Designing a minibinder against a bacterial dioxygenase ferredoxin

The target was the ferredoxin subunit of the bacterial 3-phenylpropionate/cinnamic acid dioxygenase. Its binding site spanned strands and loops, with acidic side chains around a tryptophan, a proline and a leucine. Nothing was tested at the bench, so all structures and binding outcomes here were computed rather than measured.

Target sequence: MSYRVGPADQLPEGEALLVEAKDSGAIEDIAVFHAEDGNFYALQDECTHEVASLSEGWIDGCEVECPLHSSSFDLRTGKVLCMPATKDARTYKVSVVDGNLELDI

Starting binder, 93 residues: GEELMSPEERRLARRVGRDIHREVMAILGETGDYKLMRKASRRLVKAVKELLRKSSLPNMVRSIKRIARQVLDEAAKIYGDEFKEKYKKFISQ

In silico complex, binder last:
């Protein structure tokens, strides 16, 4: 099932946006990232260490840093890269279809 | 007007903003007050995003450091002089 997030060109490189579960019908909030490699990636929005929003985090290359405690995750795989988080973040497939971001949920 | 950043300067500026934000969160983390930390984090992230679009790197750094000091001063009103000593190094830089 796919959910249309919005125009891809409305999300600049180095930024992220939040897709709320109530809007998408997904089981959780999802963060969509425009990484520095030019691609889009999507992870669960909640950091696996603390109640914090990864869409409010810091993109560096293809990694995102949680805003509260500096845990970091690989945007491509969701793999945890840096403590204090010890669990991988769930990933979602995101693609650009006719100029729009679409999530596979 | 002020010179705007190139794409490479924006990436550098974002990393500088992250480093300042990271330092503020480390200091505020000593309070254990997650509501305060979340409010401070959102304020700093929003400021960096806005300044990346409309400011030079030096002006962004000055503005973000000023906001960071304001955030820490506000926390000191709650947590007192012992807390204030912990961030003196930050504000003297």
């Amino acid at each position: 099932m796919s959910y249309r997030v919005g125009p891809a060109d409305q999300l600049p490189e180095g930024e992220a946006l939040l897709v709320e579960a109530k809007d998408s019908g997904a089981i959780e909030d999802i963060a969509v990232f425009h990484a520095e490699d030019g691609n889009f990636y999507a992870l669960q929005d909640e950091c696996t260490h603390e109640v914090a929003s990864l869409s409010e985090g810091w993109i560096d290359g293809c990694e995102v840093e949680c805003p509260l405690h500096s845990s970091s995750f690989d945007l491509r795989t969701g793999k945890v890269l840096c403590m204090p988080a010890t669990k991988d973040a769930r990933t979602y497939k995101v693609s650009v279809v006719d100029g729009n971001l679409e999530l596979d949920i | 007007g002020e010179e705007l950043m190139s794409p490479e300067e924006r990436r550098l500026a974002r990393r500088v903003g992250r480093d300042i934000h990271r330092e503020v969160m480390a200091i505020l983390g000593e309070t254990g007050d997650y509501k305060l930390m979340r409010k401070a984090s959102r304020r700093l992230v929003k400021a960096v995003k806005e300044l990346l679009r409309k400011s030079s790197l030096p002006n962004m750094v000055r503005s973000i450091k000023r906001i960071a000091r304001q955030v820490l001063d506000e926390a000191a009103k709650i947590y007192g002089d012992e807390f204030k000593e912990k961030y003196k190094k930050f504000i003297s830089q």

The binder's first helix presented Arg11, Arg14, Arg15, Arg18 and Arg22 to the target's Glu13, Glu36, Asp60 and Glu65. Binder residues His21, Val45 and Val48 lay against the target's Trp58. Each step changed the binder and was compared with the template, the best design up to then.

The first step put glutamate in place of Arg14 and methionine in place of Lys49, and brought a large predicted loss. Arg14 had formed a salt bridge with the target's Glu36 and rested against its Gly14 and Trp58, while Lys49 only grazed the target. The variant could not be placed reliably. Charge repulsion was a plausible cause, and the template stayed.

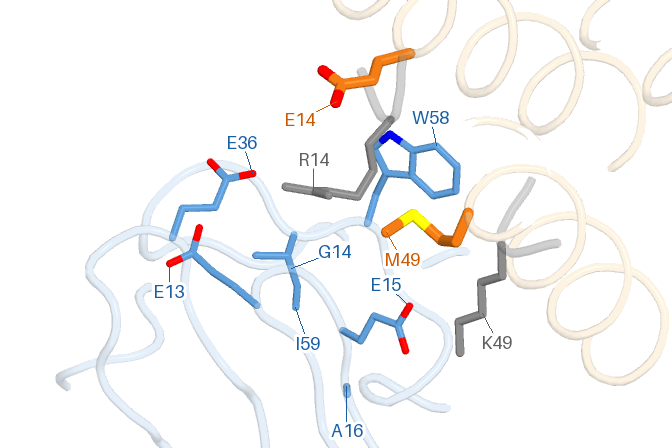
Glutamate at 14 and methionine at 49 near the target's Glu15, Glu36 and Trp58, with old side chains gray, new ones orange and target residues blue. Here and below, any dashes link polar atoms that lie close in one sampled model; a bond that most other predictions lack is treated as absent in the text.

Next came phenylalanine in place of Tyr34 and asparagine in place of Ser41. This was expected to be a much weaker binder. Asn41 sat closer against the target's Pro67 and Leu68, but phenylalanine, lacking a hydroxyl, gave up tyrosine's hydrogen bond to the target's Glu50. The binder's Arg14 also slipped off the tryptophan.

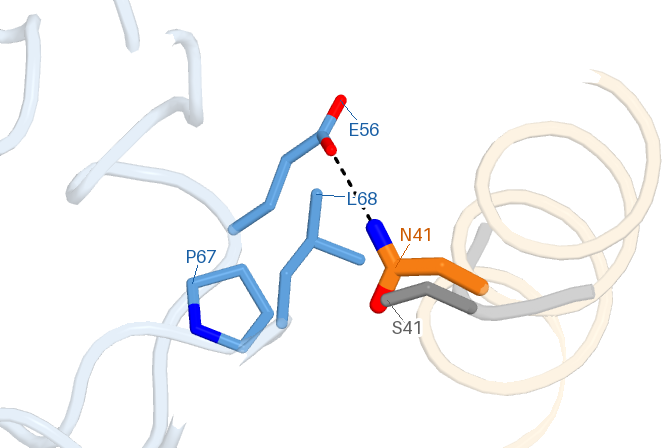
Asparagine at 41 beside the target's Pro67 and Leu68.

With serine in place of Arg15 and alanine in place of Tyr34, predicted binding was sharply reduced. Arg15 had paired with the target's Glu36 and Asp60, and neither short replacement kept a lasting contact. The binder's Arg11 let go of that glutamate too, suggesting that the neighboring arginines depended on one another.

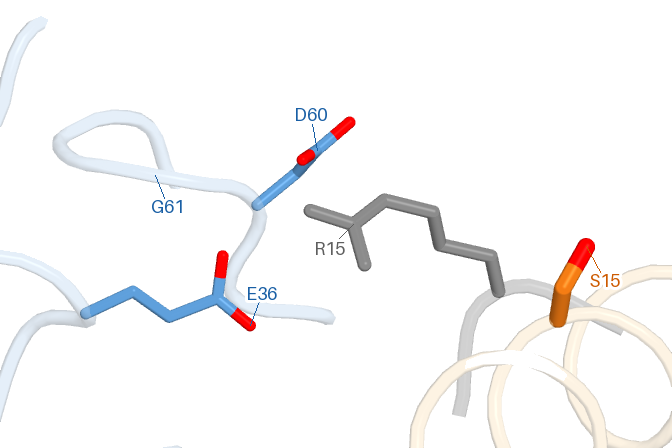
Serine at 15 facing the target's Glu36 and Asp60.

Histidine in place of Arg11, with phenylalanine in place of Arg15, was computed to be highly unfavorable. Arg11 had reached the target's Glu13 and Glu36, whereas histidine only brushed the latter, and Phe15 found no stable partner. Neither ring offered the dependable positive charge that these acids probably needed.

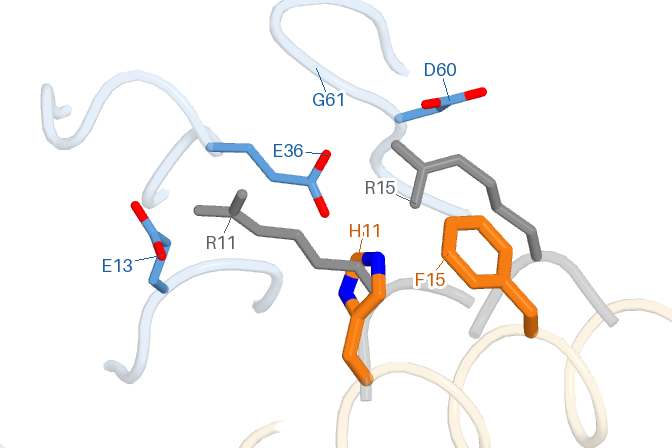
Histidine at 11 and phenylalanine at 15 near the target's Glu13, Glu36 and Asp60.

The fifth step combined glutamate in place of Arg14 with phenylalanine in place of Tyr34, for a large predicted loss. Phe34 still leaned on the target's Glu50, without the hydrogen bond. The new glutamate held nothing, and the binder's Arg11 lost its grip on the target's Glu13 and Glu36, as might happen when an acid is pushed among acids.

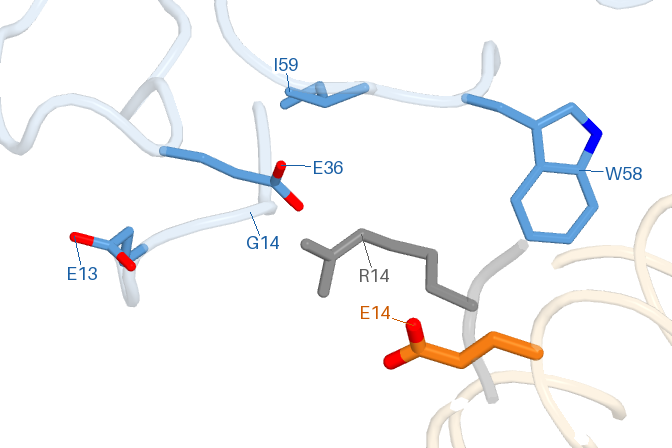
Glutamate at 14 near the target's Glu13, Glu36 and Trp58.

Tyrosine in place of Arg11 and lysine in place of Arg18 gave what was expected to be a weaker binder. Lysine preserved the charge, keeping the contact with the target's Trp58 and pairing with its Asp60 and Glu65. Tyr11, however, dropped out of the interface, and the binder's Arg14 traded its old partners for the target's Asp60.

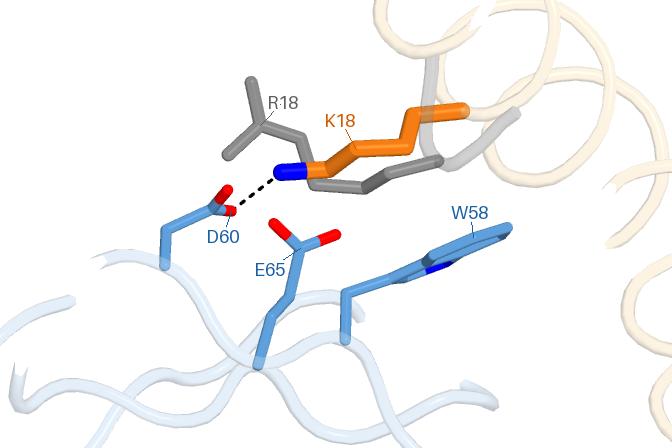
Lysine at 18 among the target's Trp58, Asp60 and Glu65.

With tryptophan in place of Met25 and asparagine in place of Tyr34, predicted binding was reduced. Methionine had only skimmed the target's Leu68, while the larger ring lay against it and hydrogen-bonded to its backbone. But Asn34 lost the target's Glu50, and the binder's Arg42 lost its salt bridge to the target's Glu56, which may have outweighed the new contact. The starting design remained the template.

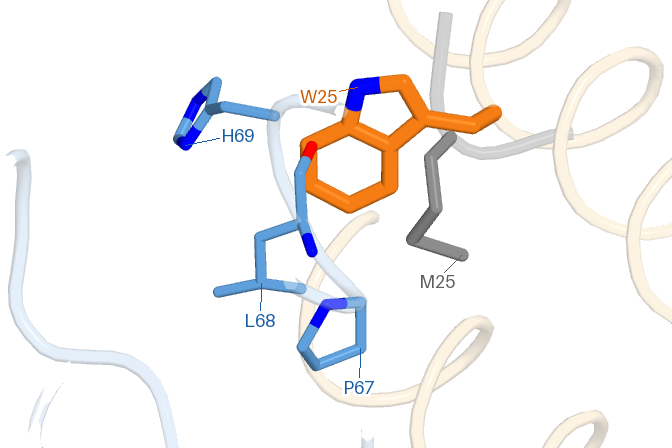
Tryptophan at 25 beside the target's Pro67, Leu68 and His69.

The eighth step put arginine in place of Val45 and leucine in place of Ile67, and predicted binding was improved. Valine had touched only the target's Trp58. The longer arginine kept that contact, reached the target's Glu56 and hydrogen-bonded to its backbone, while the binder's Lys49 gained a salt bridge to the target's Glu15. Position 67, in the third helix, had no lasting target contact either way. Added reach at 45 was the likelier explanation, though it was not isolated. Both changes entered the template.

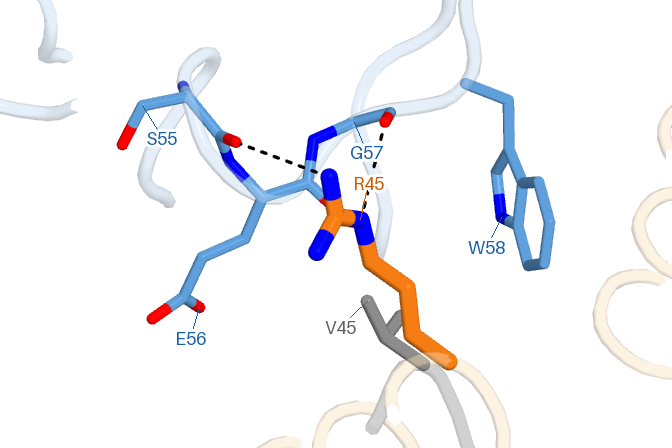
Arginine at 45 beside the target's Glu56, Gly57 and Trp58.

On this template, leucine in place of both Arg14 and Arg15 was computed to be strongly unfavorable. Leu14 still touched the target's Trp58, but the salt bridges from these positions to its Glu36 and Asp60 vanished, and the binder's Arg11 came away as well. Hydrophobic contact apparently could not stand in for charge here.

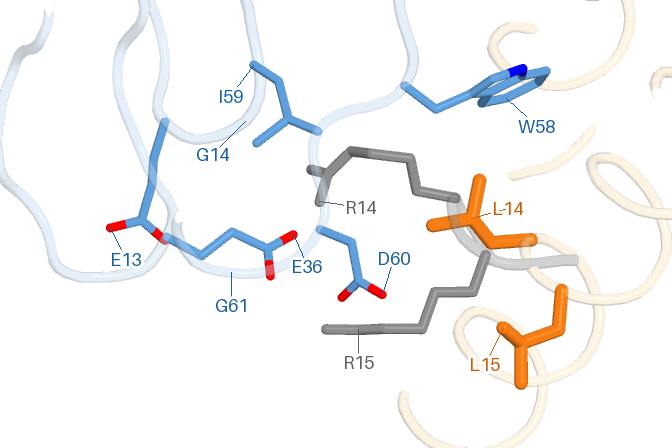
Leucines at 14 and 15 near the target's Glu36, Trp58 and Asp60.

Serine in place of Arg18, with tryptophan in place of Met25, produced a large predicted loss. Arg18 had lain along the target's Trp58 and Glu65 while pairing with its Asp60, and Met25 had been peripheral. The variant's position on the target was uncertain. Since Trp25 had been accommodated earlier, suspicion fell more on the missing arginine.

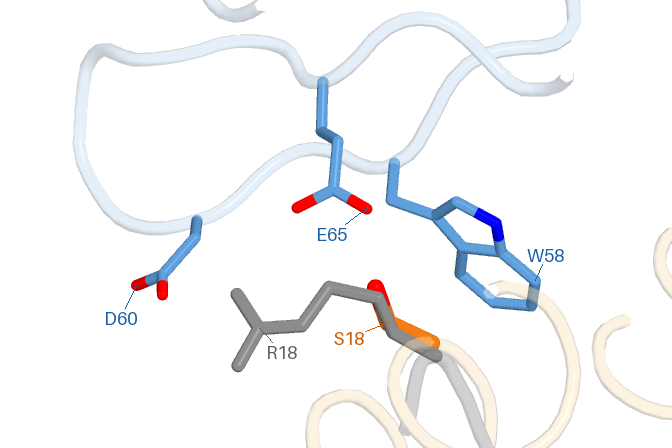
Serine at 18, overlaid on the earlier design's pose, near the target's Trp58, Asp60 and Glu65.

Phenylalanine in place of Arg14 and alanine in place of Met37 made for a much weaker expected binder. No trustworthy complex emerged. Met37 had made only glancing contact with the target's Leu68 and His69, so losing the salt bridge from Arg14 to the target's Glu36 seemed the more probable cause.

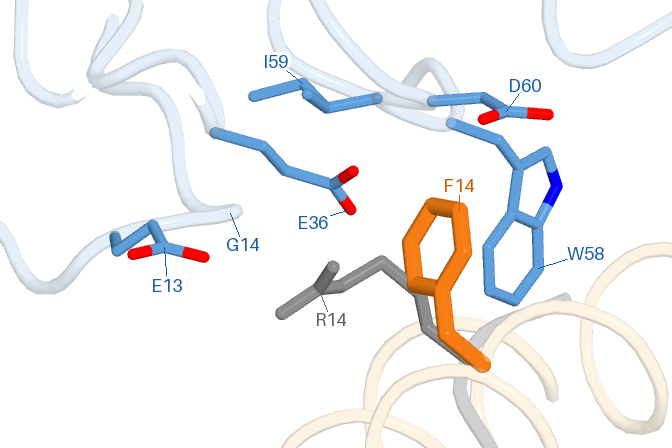
Phenylalanine at 14, superposed on the earlier design's pose, near the target's Glu13, Glu36 and Trp58.

The twelfth step put serine in place of His21 and leucine in place of Arg45, for a predicted gain. Serine stayed against the target's Trp58 but gave up histidine's hydrogen bond to it and the contact with its Pro67. Leucine covered the target's Glu56 and Trp58 without arginine's backbone hydrogen bond. Elsewhere, the binder's Arg14 left the tryptophan and paired with the target's Glu13, Met25 settled on the target's Leu68, and Tyr34 hydrogen-bonded to the backbone of the target's Val51. Smaller side chains may have let the helices seat better, though neither could be credited alone. This became the template.

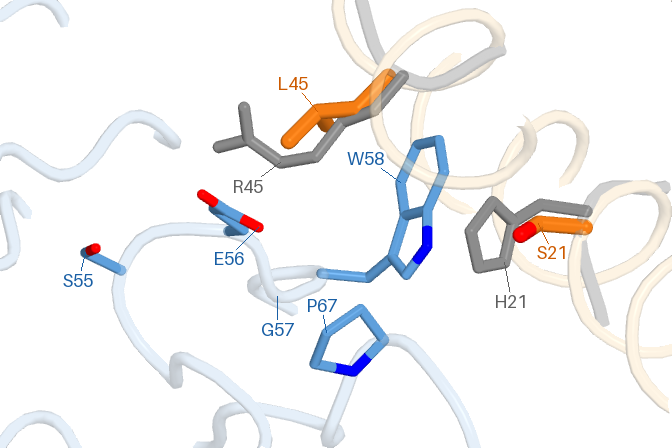
Leucine at 45 and serine at 21 near the target's Glu56, Trp58 and Pro67.

With threonine in place of Arg15 and histidine in place of Leu45, predicted binding was greatly reduced. Histidine retained leucine's contacts and added a hydrogen bond to the backbone of the target's Gly57. Threonine, though, lost the salt bridges to the target's Glu36 and Asp60, which probably mattered more.

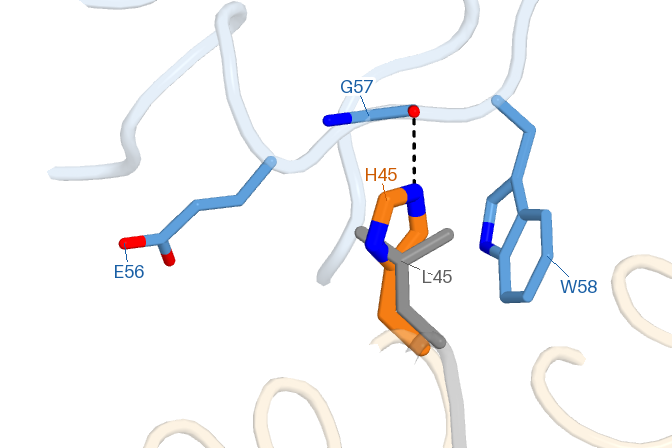
Histidine at 45 beside the target's Glu56, Gly57 and Trp58.

Lysine in place of Ser21 and methionine in place of Arg53 were computed to be very unfavorable together. Lysine stayed on the target's Trp58 and reached the backbone of its Pro67, but methionine gave up a salt bridge to the target's Glu15. The binder's Arg11 and Arg14 both lost the target's Glu13, hinting that the first helix had shifted.

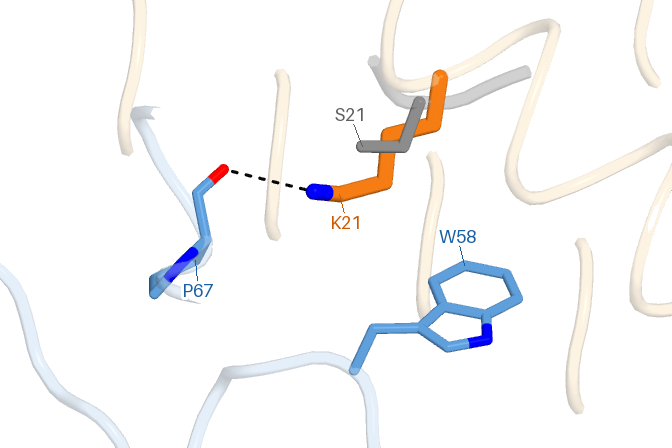
Lysine at 21 beside the target's Trp58 and Pro67.

Proline in place of Ser41, with lysine in place of Leu44, led to a large predicted loss. Both original residues sat at the fringe of the interface, so their contacts did not explain why no dependable binding arrangement was found. Proline may have disrupted the second helix, or lysine may have disturbed its hydrophobic packing.

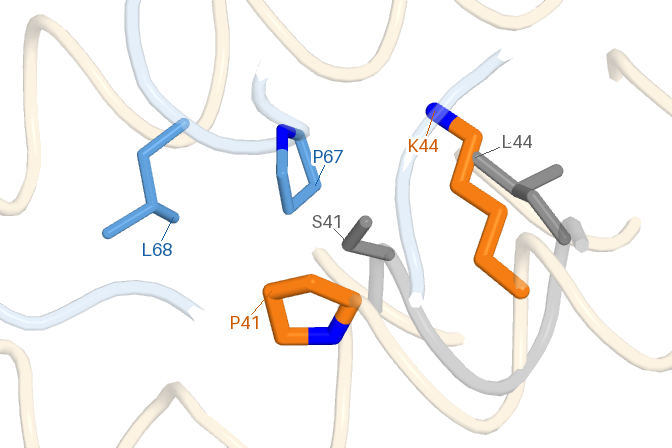
Proline at 41 and lysine at 44 with the target's Pro67 and Leu68.

Glutamate in place of Arg15 and arginine in place of Leu44 yielded what was expected to be a far weaker binder. Its placement was unresolved. The changes reversed a charge that had faced the target's Glu36 and Asp60, and charged a position that had just skirted its Trp58. Either could have been responsible.

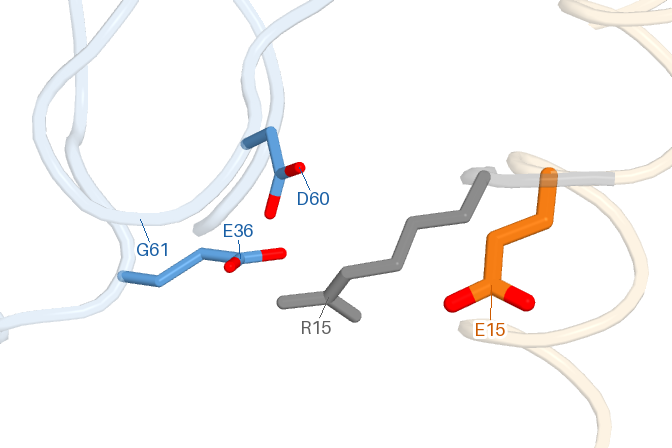
Glutamate at 15 facing the target's Glu36 and Asp60.

With serine in place of Arg18 and glutamine in place of Ser21, predicted binding fell steeply. Glutamine hydrogen-bonded to the target's Trp58 and the backbone of its Pro67. Ser18 still touched the tryptophan but lost the target's Asp60 and Glu65, and the binder's Tyr34 left the target's Val51 and Leu68. The new hydrogen bonds apparently did not compensate.

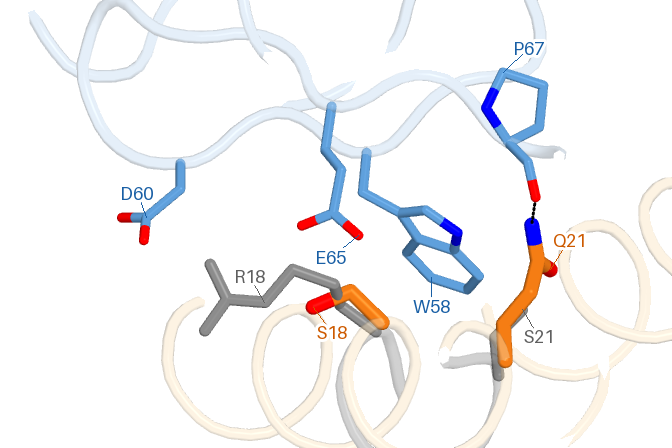
Serine at 18 and glutamine at 21 near the target's Trp58, Asp60, Glu65 and Pro67.

Phenylalanine in place of Met37, with asparagine in place of Leu45, was computed to be highly unfavorable. The ring made fuller contact with the target's Leu68 and His69, while asparagine swapped leucine's packing against the target's Glu56 for a backbone hydrogen bond. The binder's Met25 lost the target's Leu68, perhaps crowded out, and Arg15 lost the target's Glu36.

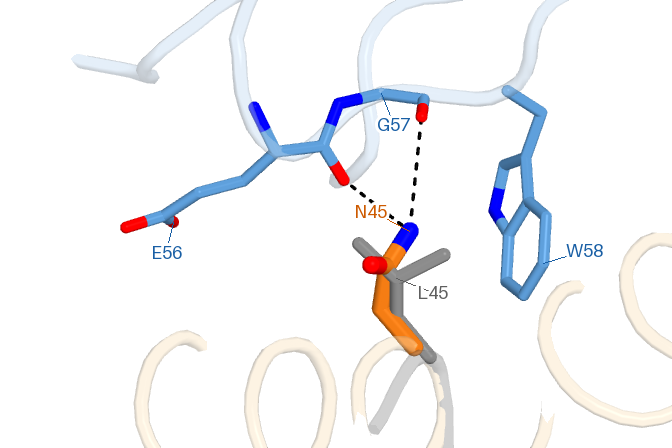
Asparagine at 45 beside the target's Glu56 and Trp58.

Arginine in place of Tyr34 and valine in place of Leu45 brought a predicted loss. Arginine formed a salt bridge with the target's Glu50 but surrendered tyrosine's hold on its Val51 and Leu68. The shorter valine kept the target's Trp58 and no longer reached its Glu56. The added charge seemingly did not repay the lost fit, and the template stayed.

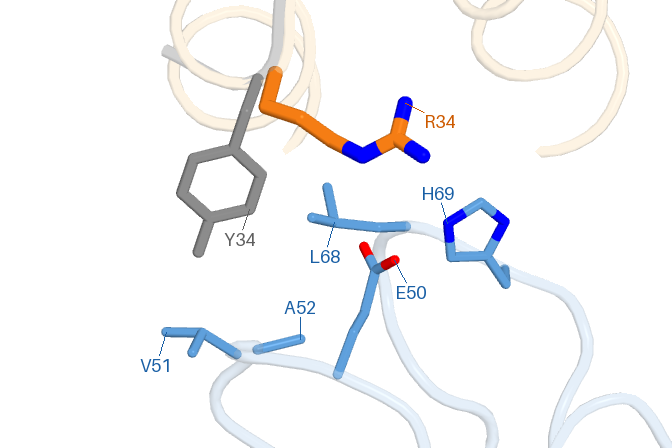
Arginine at 34 near the target's Glu50, Val51 and Leu68.

The best design overall came from the twelfth step, carrying serine in place of His21, leucine in place of Val45 and leucine in place of Ile67. Its interface was modelled with confidence, and it was expected to be a much stronger binder than the start.

Final sequence: GEELMSPEERRLARRVGRDISREVMAILGETGDYKLMRKASRRLLKAVKELLRKSSLPNMVRSIKRLARQVLDEAAKIYGDEFKEKYKKFISQ

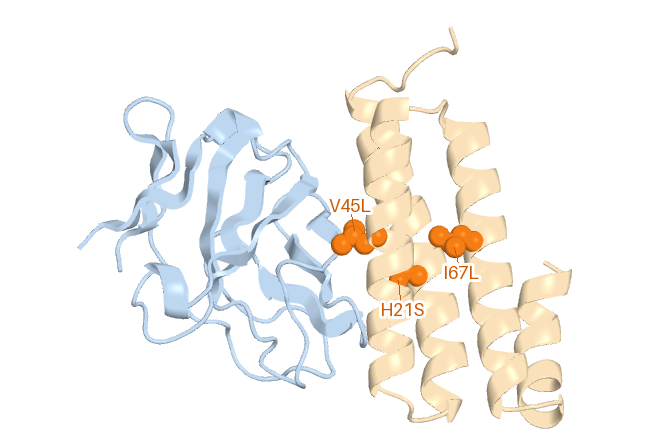
The final complex, with the target pale blue, the binder pale orange and side chains that differ from the start as orange spheres.

Because changes came in pairs, the lessons for single positions remained inferences. Above all, the predictions favored long, positive side chains facing the target's acids: binder arginines at 11, 14, 15 and 18 for the target's Glu13, Glu36, Asp60 and Glu65. The binder's Arg22, Arg38, Arg42 and Arg53 extended this pairing to the target's Glu65, Glu56 and Glu15.

Around the target's Trp58, they favored a small serine at binder position 21, with Val48 and a leucine at 45 long enough to reach the target's Glu56. At binder position 34 they favored tyrosine, offering both a ring and a hydroxyl to the target's Val51 and Leu68 region. They argued against acidic or neutral replacements for the first helix's arginines at 11 to 18, probably against proline at 41 or charge at 44, and against accepting a new hydrogen bond at the cost of established salt bridges.